Reading a Binder Interface: A Two-Helix Minibinder on Dihydroxyacetone Kinase

The target is dihydroxyacetone kinase from unclassified Opitutaceae, an enzyme of the family that phosphorylates dihydroxyacetone; the sequence shown may be one domain of it. Every structure and every outcome below is computed by a prediction model. None has been measured in an assay, so whether any of these designs really binds is unknown.

Target sequence: MTTTLTLPAGRDLILALVDTIETNKAYLSEVDGAIGDGDHGVNMAKGFQLVKTRLGDREPTVPEALALIGKTLLTDIGGSMGPIYGTFFIQMSLASRDKDLADPQTLAAMLAGAMTGVSGLGDAKVGDKTIIDTLAPAEAAYREAIAAGATIPDALARMTEAADRGRDSTKDLVAKLGRAARLGERSRGVLDAGATSCALILKTLARAFGANP

The binder is a minibinder of 68 residues.

Starting design: SKVQVLMIAVDRLMAFGPTEEEREKQMSYLRDLDENGVEMTEEKFQELLKYTPKKHIFFMKIVFKFLQ

Here is the predicted structure of the unmutated complex.
């Protein structure tokens, strides 16, 4: 166990994610442009700006904030990232409803939900050069750290370290799915854009849910 | 509306490979409900799942649970 969390206000969680995506918009599009359409950063920024617009001056709970993000990305952003990140955030919201957000098992359930939801959209496995290459090891690292009795700050550090290694591992992978698969071996040598954005999002979540004394 | 969100969800699955026939069966059912102002109930959702490819059932259940 660690001490009681200072939980983010739902509004602050949304604004942190918006800031992360806006700050990294050009980078994400550059990564995507090497083997994809070059629009991942633009689409993500469009989606999170719409979330911010719909947030207005409201003060949602964390589950409500996650639901707003998930619904907006699912319903209003085209391409595969809409269903992928829409499902990611919808599952996090569903797992957090009526739960004690200070309980480290709640975040474990949220990450597990995101993992099963995203993986359930297709047949992607670790090694296929997708978002799963980041999300799967990050989810496992957090879950295993909590099961081993790690403090929340340590579990979050292990999660973000696993996310970074997962993202980095995609550089040497050949894409097996999606548009990039058409390139075969020529897809090797650059990071997967979805794996990259997932690491950024997970790090932002780690900062938002970090433990305080 | 719940029906309209489910129609969007079916449309978003195009990137994940339903056959056109499978998609049309799902959309035909949902469009009929929408045009007649019918509320999405658990029973009607189970009927939708009969037209849903096995690989997409989990996703559709996620969306329906979310709408509750």

The starting design sits on the target with two of its helices, the first and the fourth. The patch beneath them is built mostly from target helices, plus a short loop at Ile77, Gly78 and Gly79. From the binder's helix 1, Ile8 rests against target Thr75, and Phe16 reaches a pocket lined by target Ser80, Pro83, Ile84 and Leu121. Between them, the side chain of binder Arg12 hydrogen-bonds to the backbone of target Leu74 and Thr75 and lies against Pro83. From helix 4, Phe58 meets target Thr116, Phe59 meets Leu74 and Leu121, Ile62 meets Gln91, and Lys65 meets Leu94. Phe66, near the end of the chain, covers target Ala67, Lys71, Ile90 and Leu94. The interface is thus largely hydrophobic and rich in aromatic rings, with one prominent charged residue in helix 1.

Each round applies one or more substitutions to the template, meaning the best design so far. A variant replaces the template only if it is predicted to bind better.

1. Round 1 starts from the original design. p.Arg12Ala + p.Phe16Leu + p.Val63Trp + p.Phe66Ala: a far worse binder, by prediction, and the template stays as it is. In the template, Arg12, Phe16 and Phe66 make the contacts described above, while Val63 on helix 4 only grazes target Leu74. For the variant, the model finds no placement on the target that it trusts, so there are no new contacts to read. Three of the four substitutions shorten or shrink side chains that touch the target, and the lost contact area is a likely contributor. With four changes made together, the blame cannot be divided.

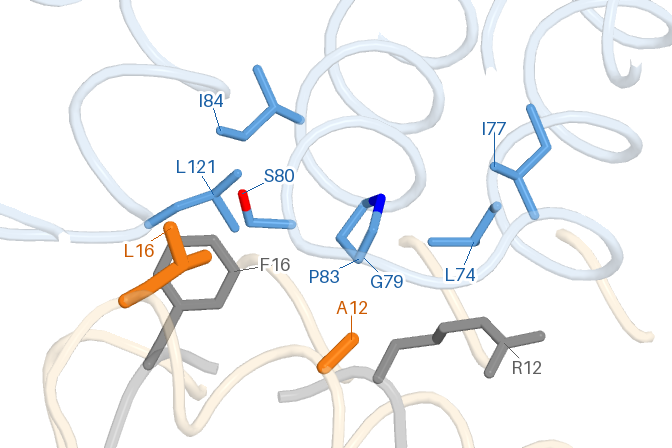
Close-up of p.Arg12Ala and p.Phe16Leu, with the old side chains in gray, the new ones in orange and the target's residues, including Leu74, Ser80, Pro83, Ile84 and Leu121, in blue. Only one of the repeated predictions is pictured each time, with dashes for its possible hydrogen bonds; the text counts only contacts that most of the models share.

2. Round 2 tests p.Lys54Pro. For this substitution, the model expects binding to hold at about the same level, and the template is kept. Position 54 lies in helix 4 of the binder, but Lys54 has no lasting contact with the target, and neither does Pro54. A lysine that touches nothing on the target has no direct contact to lose, which probably explains the flat result.

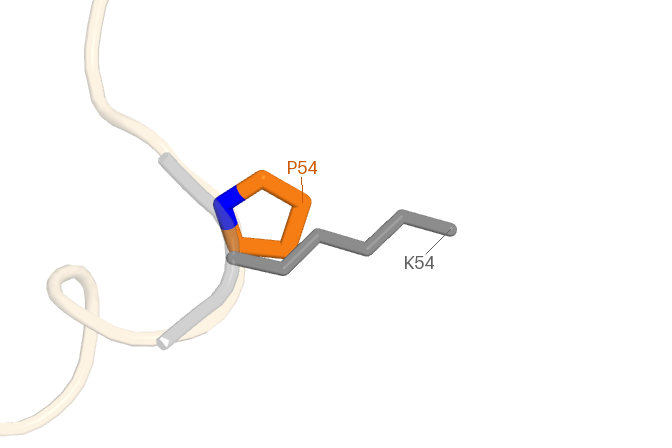
Close-up of p.Lys54Pro, with no target residue close enough to be drawn.

3. Round 3 tests p.Ile8Gln. Predicted affinity for the target, compared with the template: about the same. The template stands. Ile8 in helix 1 rests against target Thr75, and Gln8 does too. The binder's Arg12 also picks up a hydrogen bond to the backbone of target Ile77, without any clear predicted gain. Threonine carries both a methyl and a hydroxyl group, so it can plausibly accept either a greasy or a polar neighbor.

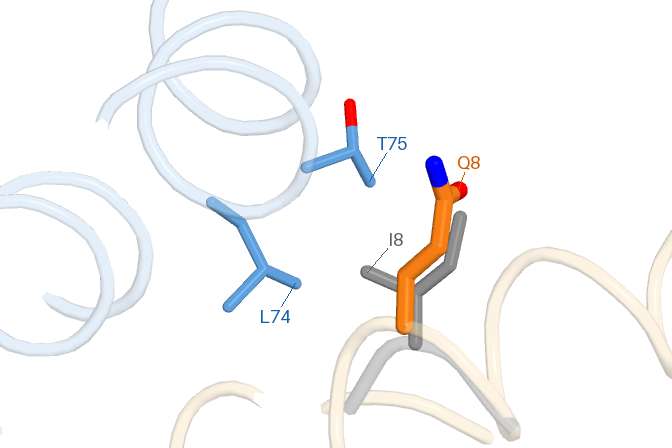
Close-up of p.Ile8Gln, with target Leu74 and Thr75.

4. Round 4 tests p.Ile57Arg. The model suggests that this substitution leaves affinity for the target higher than before, so Arg57 is carried forward in a new template. Position 57 is in helix 4, yet neither the old isoleucine nor the new arginine keeps a steady contact with the target. The change swaps a greasy side chain for a positively charged one, but the contacts do not show why that should help.

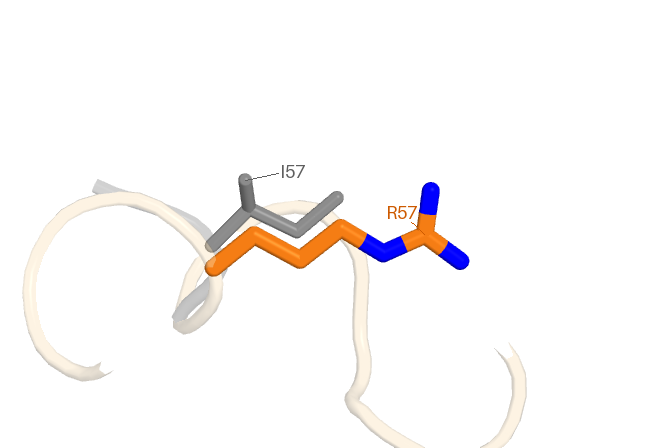
Close-up of p.Ile57Arg, with no target residue close enough to be drawn.

5. Round 5 tests p.Ala15Leu. Within the binding region of the binder, this substitution is predicted to disfavor binding, and the template with Arg57 is retained. Ala15 sits in helix 1 and touches target Ser80. Leu15 touches more: Gly79, Ser80 and Pro83. Arg12 also gains a hydrogen bond to the backbone of target Ile77. More contacts, then, do not guarantee a better prediction. One possible reading is that the larger side chain crowds a spot where the small alanine fits.

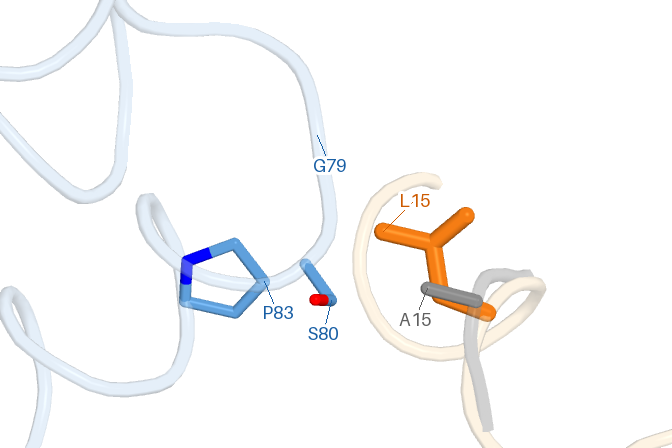
Close-up of p.Ala15Leu, with target Gly79, Ser80 and Pro83.

6. Round 6 tests p.His56Phe. When it is applied, binding to the target should strengthen, according to the model, and Phe56 joins Arg57 in the template. His56, in helix 4, only grazes target Leu121, and Phe56 does no more than that. Next to it, the binder's Lys55 now forms a salt bridge with target Asp123. Phenylalanine is more hydrophobic than histidine, which may suit a leucine neighbor better, although the contact itself remains slight.

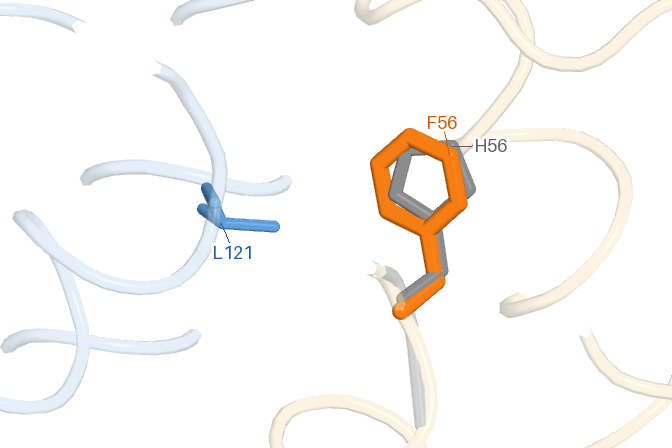
Close-up of p.His56Phe, with target Leu121.

7. Round 7 combines p.Val5Phe + p.Pro18Leu + p.Val38Ile + p.Phe58Leu: a better binder, by prediction. All four substitutions enter the template. In helix 1, Val5 only brushes target Lys71 and Thr75, whereas Phe5 settles firmly against Lys71, Leu74 and Thr75. Positions 18 and 38 are in binder loops and have no steady target contact before or after. In helix 4, Phe58 rests on target Thr116, while Leu58 makes only light contact with Thr116 and Gly120. The salt bridge from Lys55 to Asp123 is lost. The larger, aromatic Phe5 is a plausible source of the gain, but no variant tests it alone.

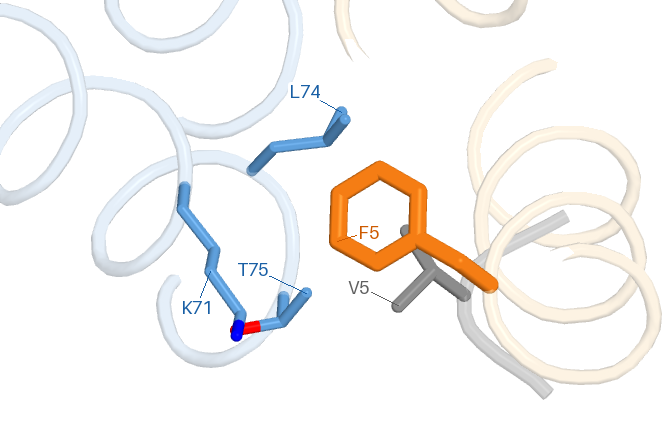
Close-up of p.Val5Phe, with target Lys71, Leu74 and Thr75.

8. Round 8 tests p.Ile62Leu. For this variant, the model expects binding to fall, and the template is unchanged. Ile62 lies in helix 4 against target Gln91, and Leu62 keeps that same contact. The two side chains have the same number of atoms and similar greasiness, differing only in where they branch. That difference in shape may matter here, but the listed contacts do not explain the result.

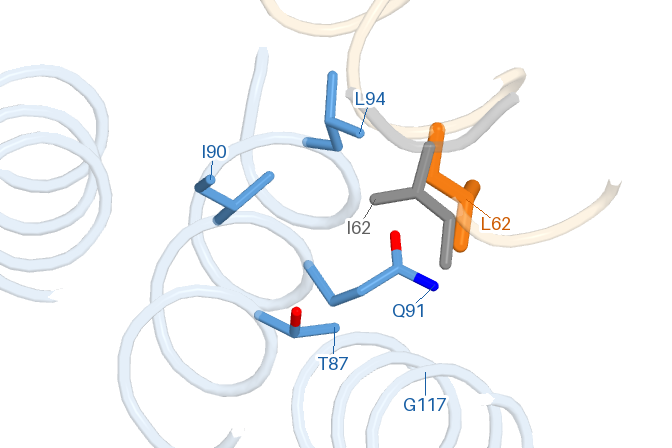
Close-up of p.Ile62Leu, with target Thr87, Ile90, Gln91, Leu94 and Gly117.

9. Round 9 tests p.Arg12Met. Predicted affinity for the target, compared with the template: lower. The template keeps its arginine. In the current template, the side chain of Arg12 hydrogen-bonds to the backbone of target Leu74 and also lies against Leu74 and Pro83. Met12 retains only the contact with Pro83. Methionine is long and flexible but uncharged, and it cannot replace the hydrogen bond, which is a reasonable explanation for the drop.

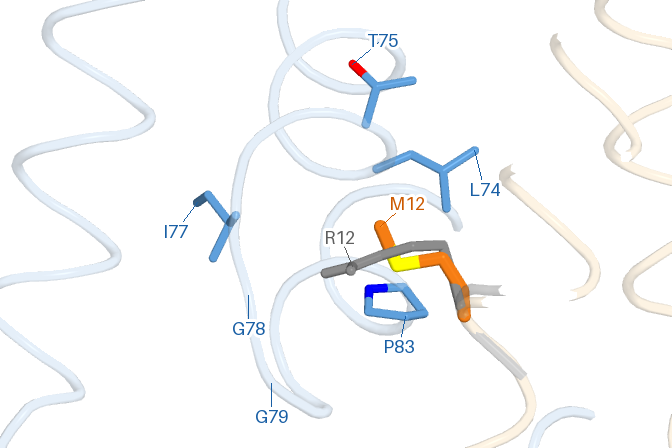
Close-up of p.Arg12Met, with target Leu74, Thr75, Ile77, Gly78, Gly79 and Pro83.

10. Round 10 combines p.Ala15Arg + p.Lys55Glu + p.Phe56Tyr + p.Leu58Gln. The model suggests that the set leaves affinity for the target lower than before, and none of it is kept. Ala15 touches target Ser80; Arg15 moves to Gly79 and comes close to target Arg179, which has the same charge. Lys55 grazes target Gly120 and Asp123, but Glu55 grazes only Gly120. Tyr56 loses the light touch on Leu121 that Phe56 had, while Gln58 keeps the faint contacts of Leu58 with Thr116 and Gly120. The binder's Arg12 also loses its packing against Leu74. Repulsion between Arg15 and Arg179 may contribute, though the four changes cannot be separated.

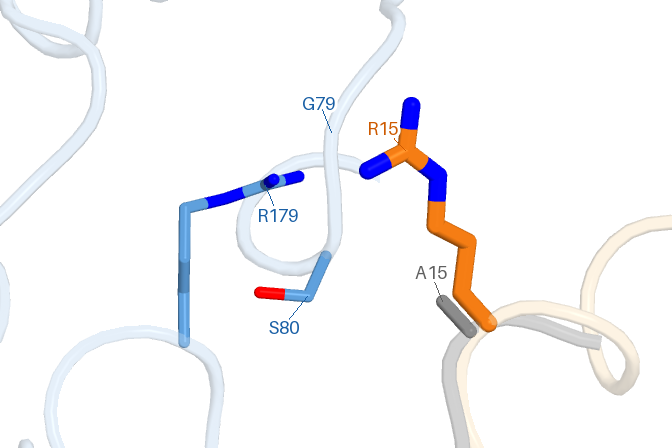
Close-up of p.Ala15Arg, with target Gly79, Ser80 and Arg179.

11. Round 11 tests p.Phe16Ile. Within the binding region, this substitution is predicted to have a roughly neutral influence on binding, so the template remains. Phe16 in helix 1 touches target Ser80, Pro83, Ile84 and Leu121; Ile16 keeps all of these but Ile84. Nearby, Arg12 gains a hydrogen bond to the backbone of target Gly79, and Ala15 shifts its contact from Ser80 to Gly79. Isoleucine is smaller and lacks the ring, but it is still hydrophobic, which is probably enough to hold most of this pocket.

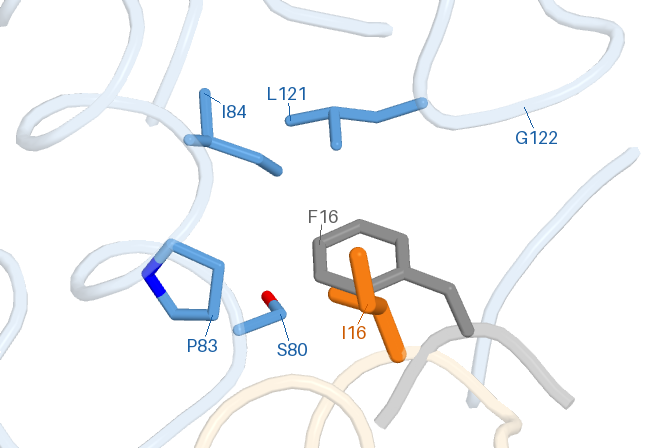
Close-up of p.Phe16Ile, with target Ser80, Pro83, Ile84, Leu121 and Gly122.

12. Round 12 combines p.Arg12Tyr + p.Lys55Ser + p.Ile62Asn + p.Val63Asp. When these are applied together, binding to the target should weaken greatly, by the model's estimate, and the template stays. Before the change, Arg12 holds the backbone of target Leu74 and lies against Leu74 and Pro83, Lys55 grazes Gly120 and Asp123, Ile62 rests on Gln91, and Val63 brushes Leu74. Afterward, the model offers no placement it trusts. Putting polar or charged groups at two greasy positions of helix 4 may well hurt, but so may the loss of Arg12, and this round cannot tell them apart.

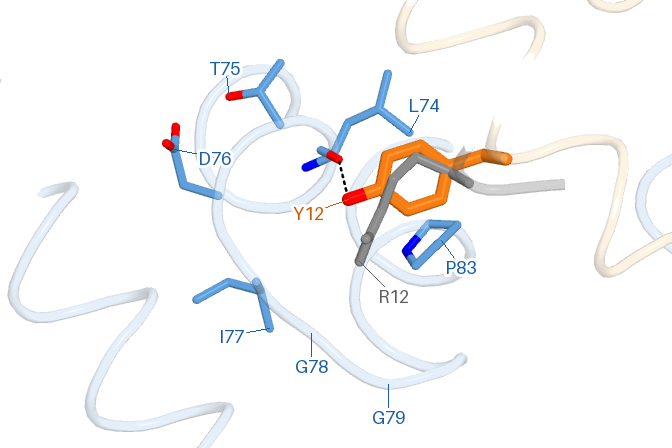
Close-up of p.Arg12Tyr, with target Leu74, Thr75, Asp76, Ile77, Gly78, Gly79 and Pro83.

13. Round 13 combines p.Phe5Leu + p.Arg12Leu + p.Phe59Leu + p.Phe66Pro: a far worse binder, by prediction, and the template is not replaced. In the template, Phe5 covers target Lys71, Leu74 and Thr75; Arg12 holds Leu74 and touches Pro83; Phe59 meets Leu74 and Leu121; and Phe66 covers Ala67, Lys71 and Ile90. No reliable placement of the variant emerges. Leucine at position 12 cannot make arginine's side-chain hydrogen bond, a likely part of the loss, but the shares of the other three remain unknown.

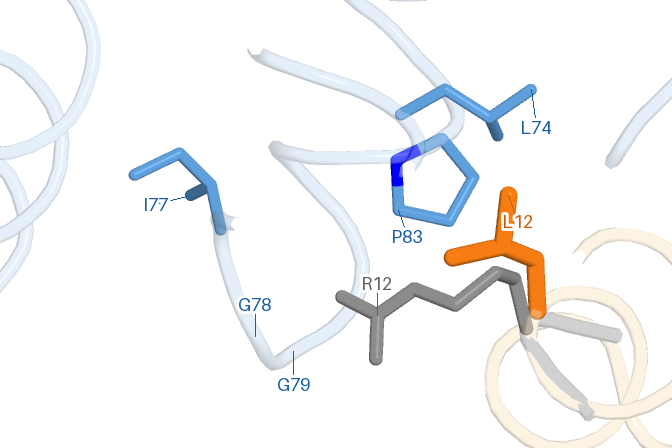
Close-up of p.Arg12Leu, the variant laid onto the earlier design's pose, with target Leu74, Ile77, Gly78, Gly79 and Pro83.

14. Round 14 tests p.Phe66Leu. For this substitution, the model expects binding to hold at about the same level, and the template keeps Phe66. Leu66 touches the same target residues as Phe66: Ala67, Lys71 and Ile90. The backbone of Leu66 also hydrogen-bonds to target Arg97, and the binder's Ile62 gains contact with Ile90. These additions bring no clear predicted benefit. Leucine is still a sizable hydrophobic side chain, which probably explains why the aromatic ring can be spared here.

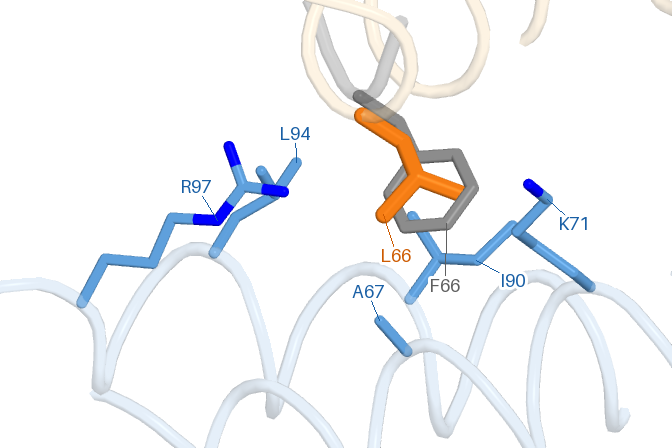
Close-up of p.Phe66Leu, with target Ala67, Lys71, Ile90, Leu94 and Arg97.

15. Round 15 combines p.Phe5Gln + p.Arg12Lys + p.Phe16His + p.Phe66Asp. Predicted affinity for the target, compared with the template: far lower. The template is retained. Phe5, Phe16 and Phe66 are three of its main hydrophobic contacts, on target Lys71, Leu74 and Thr75, on Ser80, Pro83, Ile84 and Leu121, and on Ala67, Lys71 and Ile90 respectively. Arg12 holds Leu74 between them. The model no longer places the variant with any confidence. Replacing three greasy rings with more polar groups is a likely cause, though lysine at position 12, which keeps the positive charge, is not tested separately.

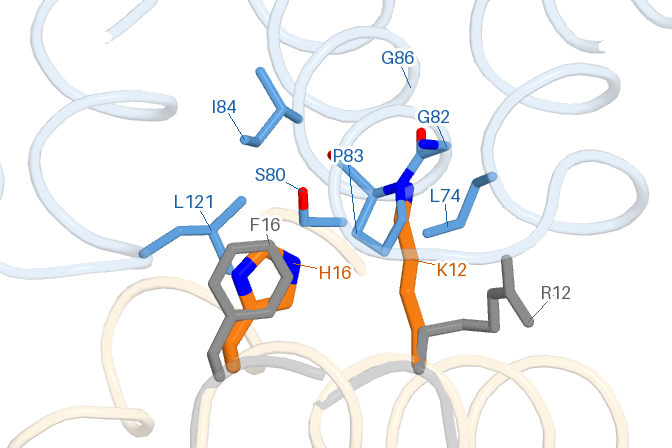
Close-up of p.Phe16His and p.Arg12Lys, the variant laid onto the earlier design's pose, with target Leu74, Ser80, Gly82, Pro83, Ile84, Gly86 and Leu121.

The best design overall is therefore the template formed in round 7. It differs from the start by p.Val5Phe + p.Pro18Leu + p.Val38Ile + p.His56Phe + p.Ile57Arg + p.Phe58Leu, and it is predicted to bind far better than the starting design, in a pose the model holds with confidence.

Final design: SKVQFLMIAVDRLMAFGLTEEEREKQMSYLRDLDENGIEMTEEKFQELLKYTPKKFRLFMKIVFKFLQ

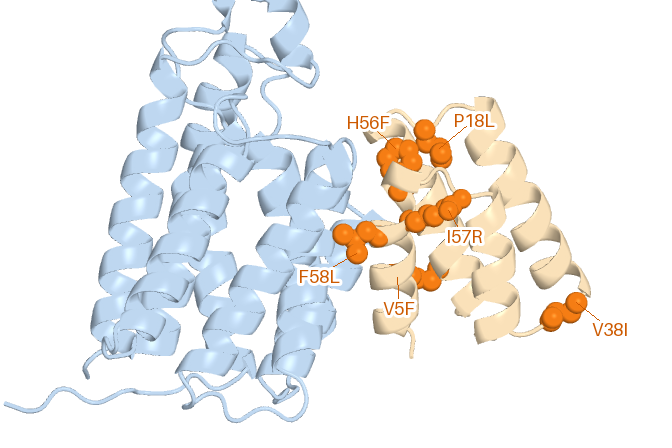
The whole final complex, with the target in pale blue, the binder in pale orange and the side chains that differ from the start as orange spheres.

What this target wants from a binder

The predictions favor two helices that lay hydrophobic side chains over the target patch, with an arginine at binder position 12. That arginine has the strongest support: methionine alone is predicted to be worse, and every far worse variant also replaces Arg12, though always with other changes. Keep its side chain within reach of the backbone of target Leu74.

Positions 16 and 66 appear to need a good-sized hydrophobic side chain rather than a ring, since Phe16Ile and Phe66Leu each hold binding steady. Polar or charged replacements there appear only in failed combinations, so caution is sensible but the proof is incomplete. Phe5 looks useful against target Lys71, Leu74 and Thr75, and Phe59 against Leu74 and Leu121, but neither is isolated.

Position 15 favors small alanine: leucine is predicted to be worse alone, and arginine is worse in company. Position 62 favors isoleucine over even the closely related leucine. Position 8 is more forgiving, accepting isoleucine or glutamine beside target Thr75.

Away from the main contacts, phenylalanine at 56 and arginine at 57 are each predicted to help, the latter for reasons the contacts do not reveal. Position 54 tolerates proline. The salt bridge from Lys55 to target Asp123 seems dispensable, since it disappears in the best design. Finally, do not simply count contacts: Ala15Leu adds several and is still predicted to bind less well.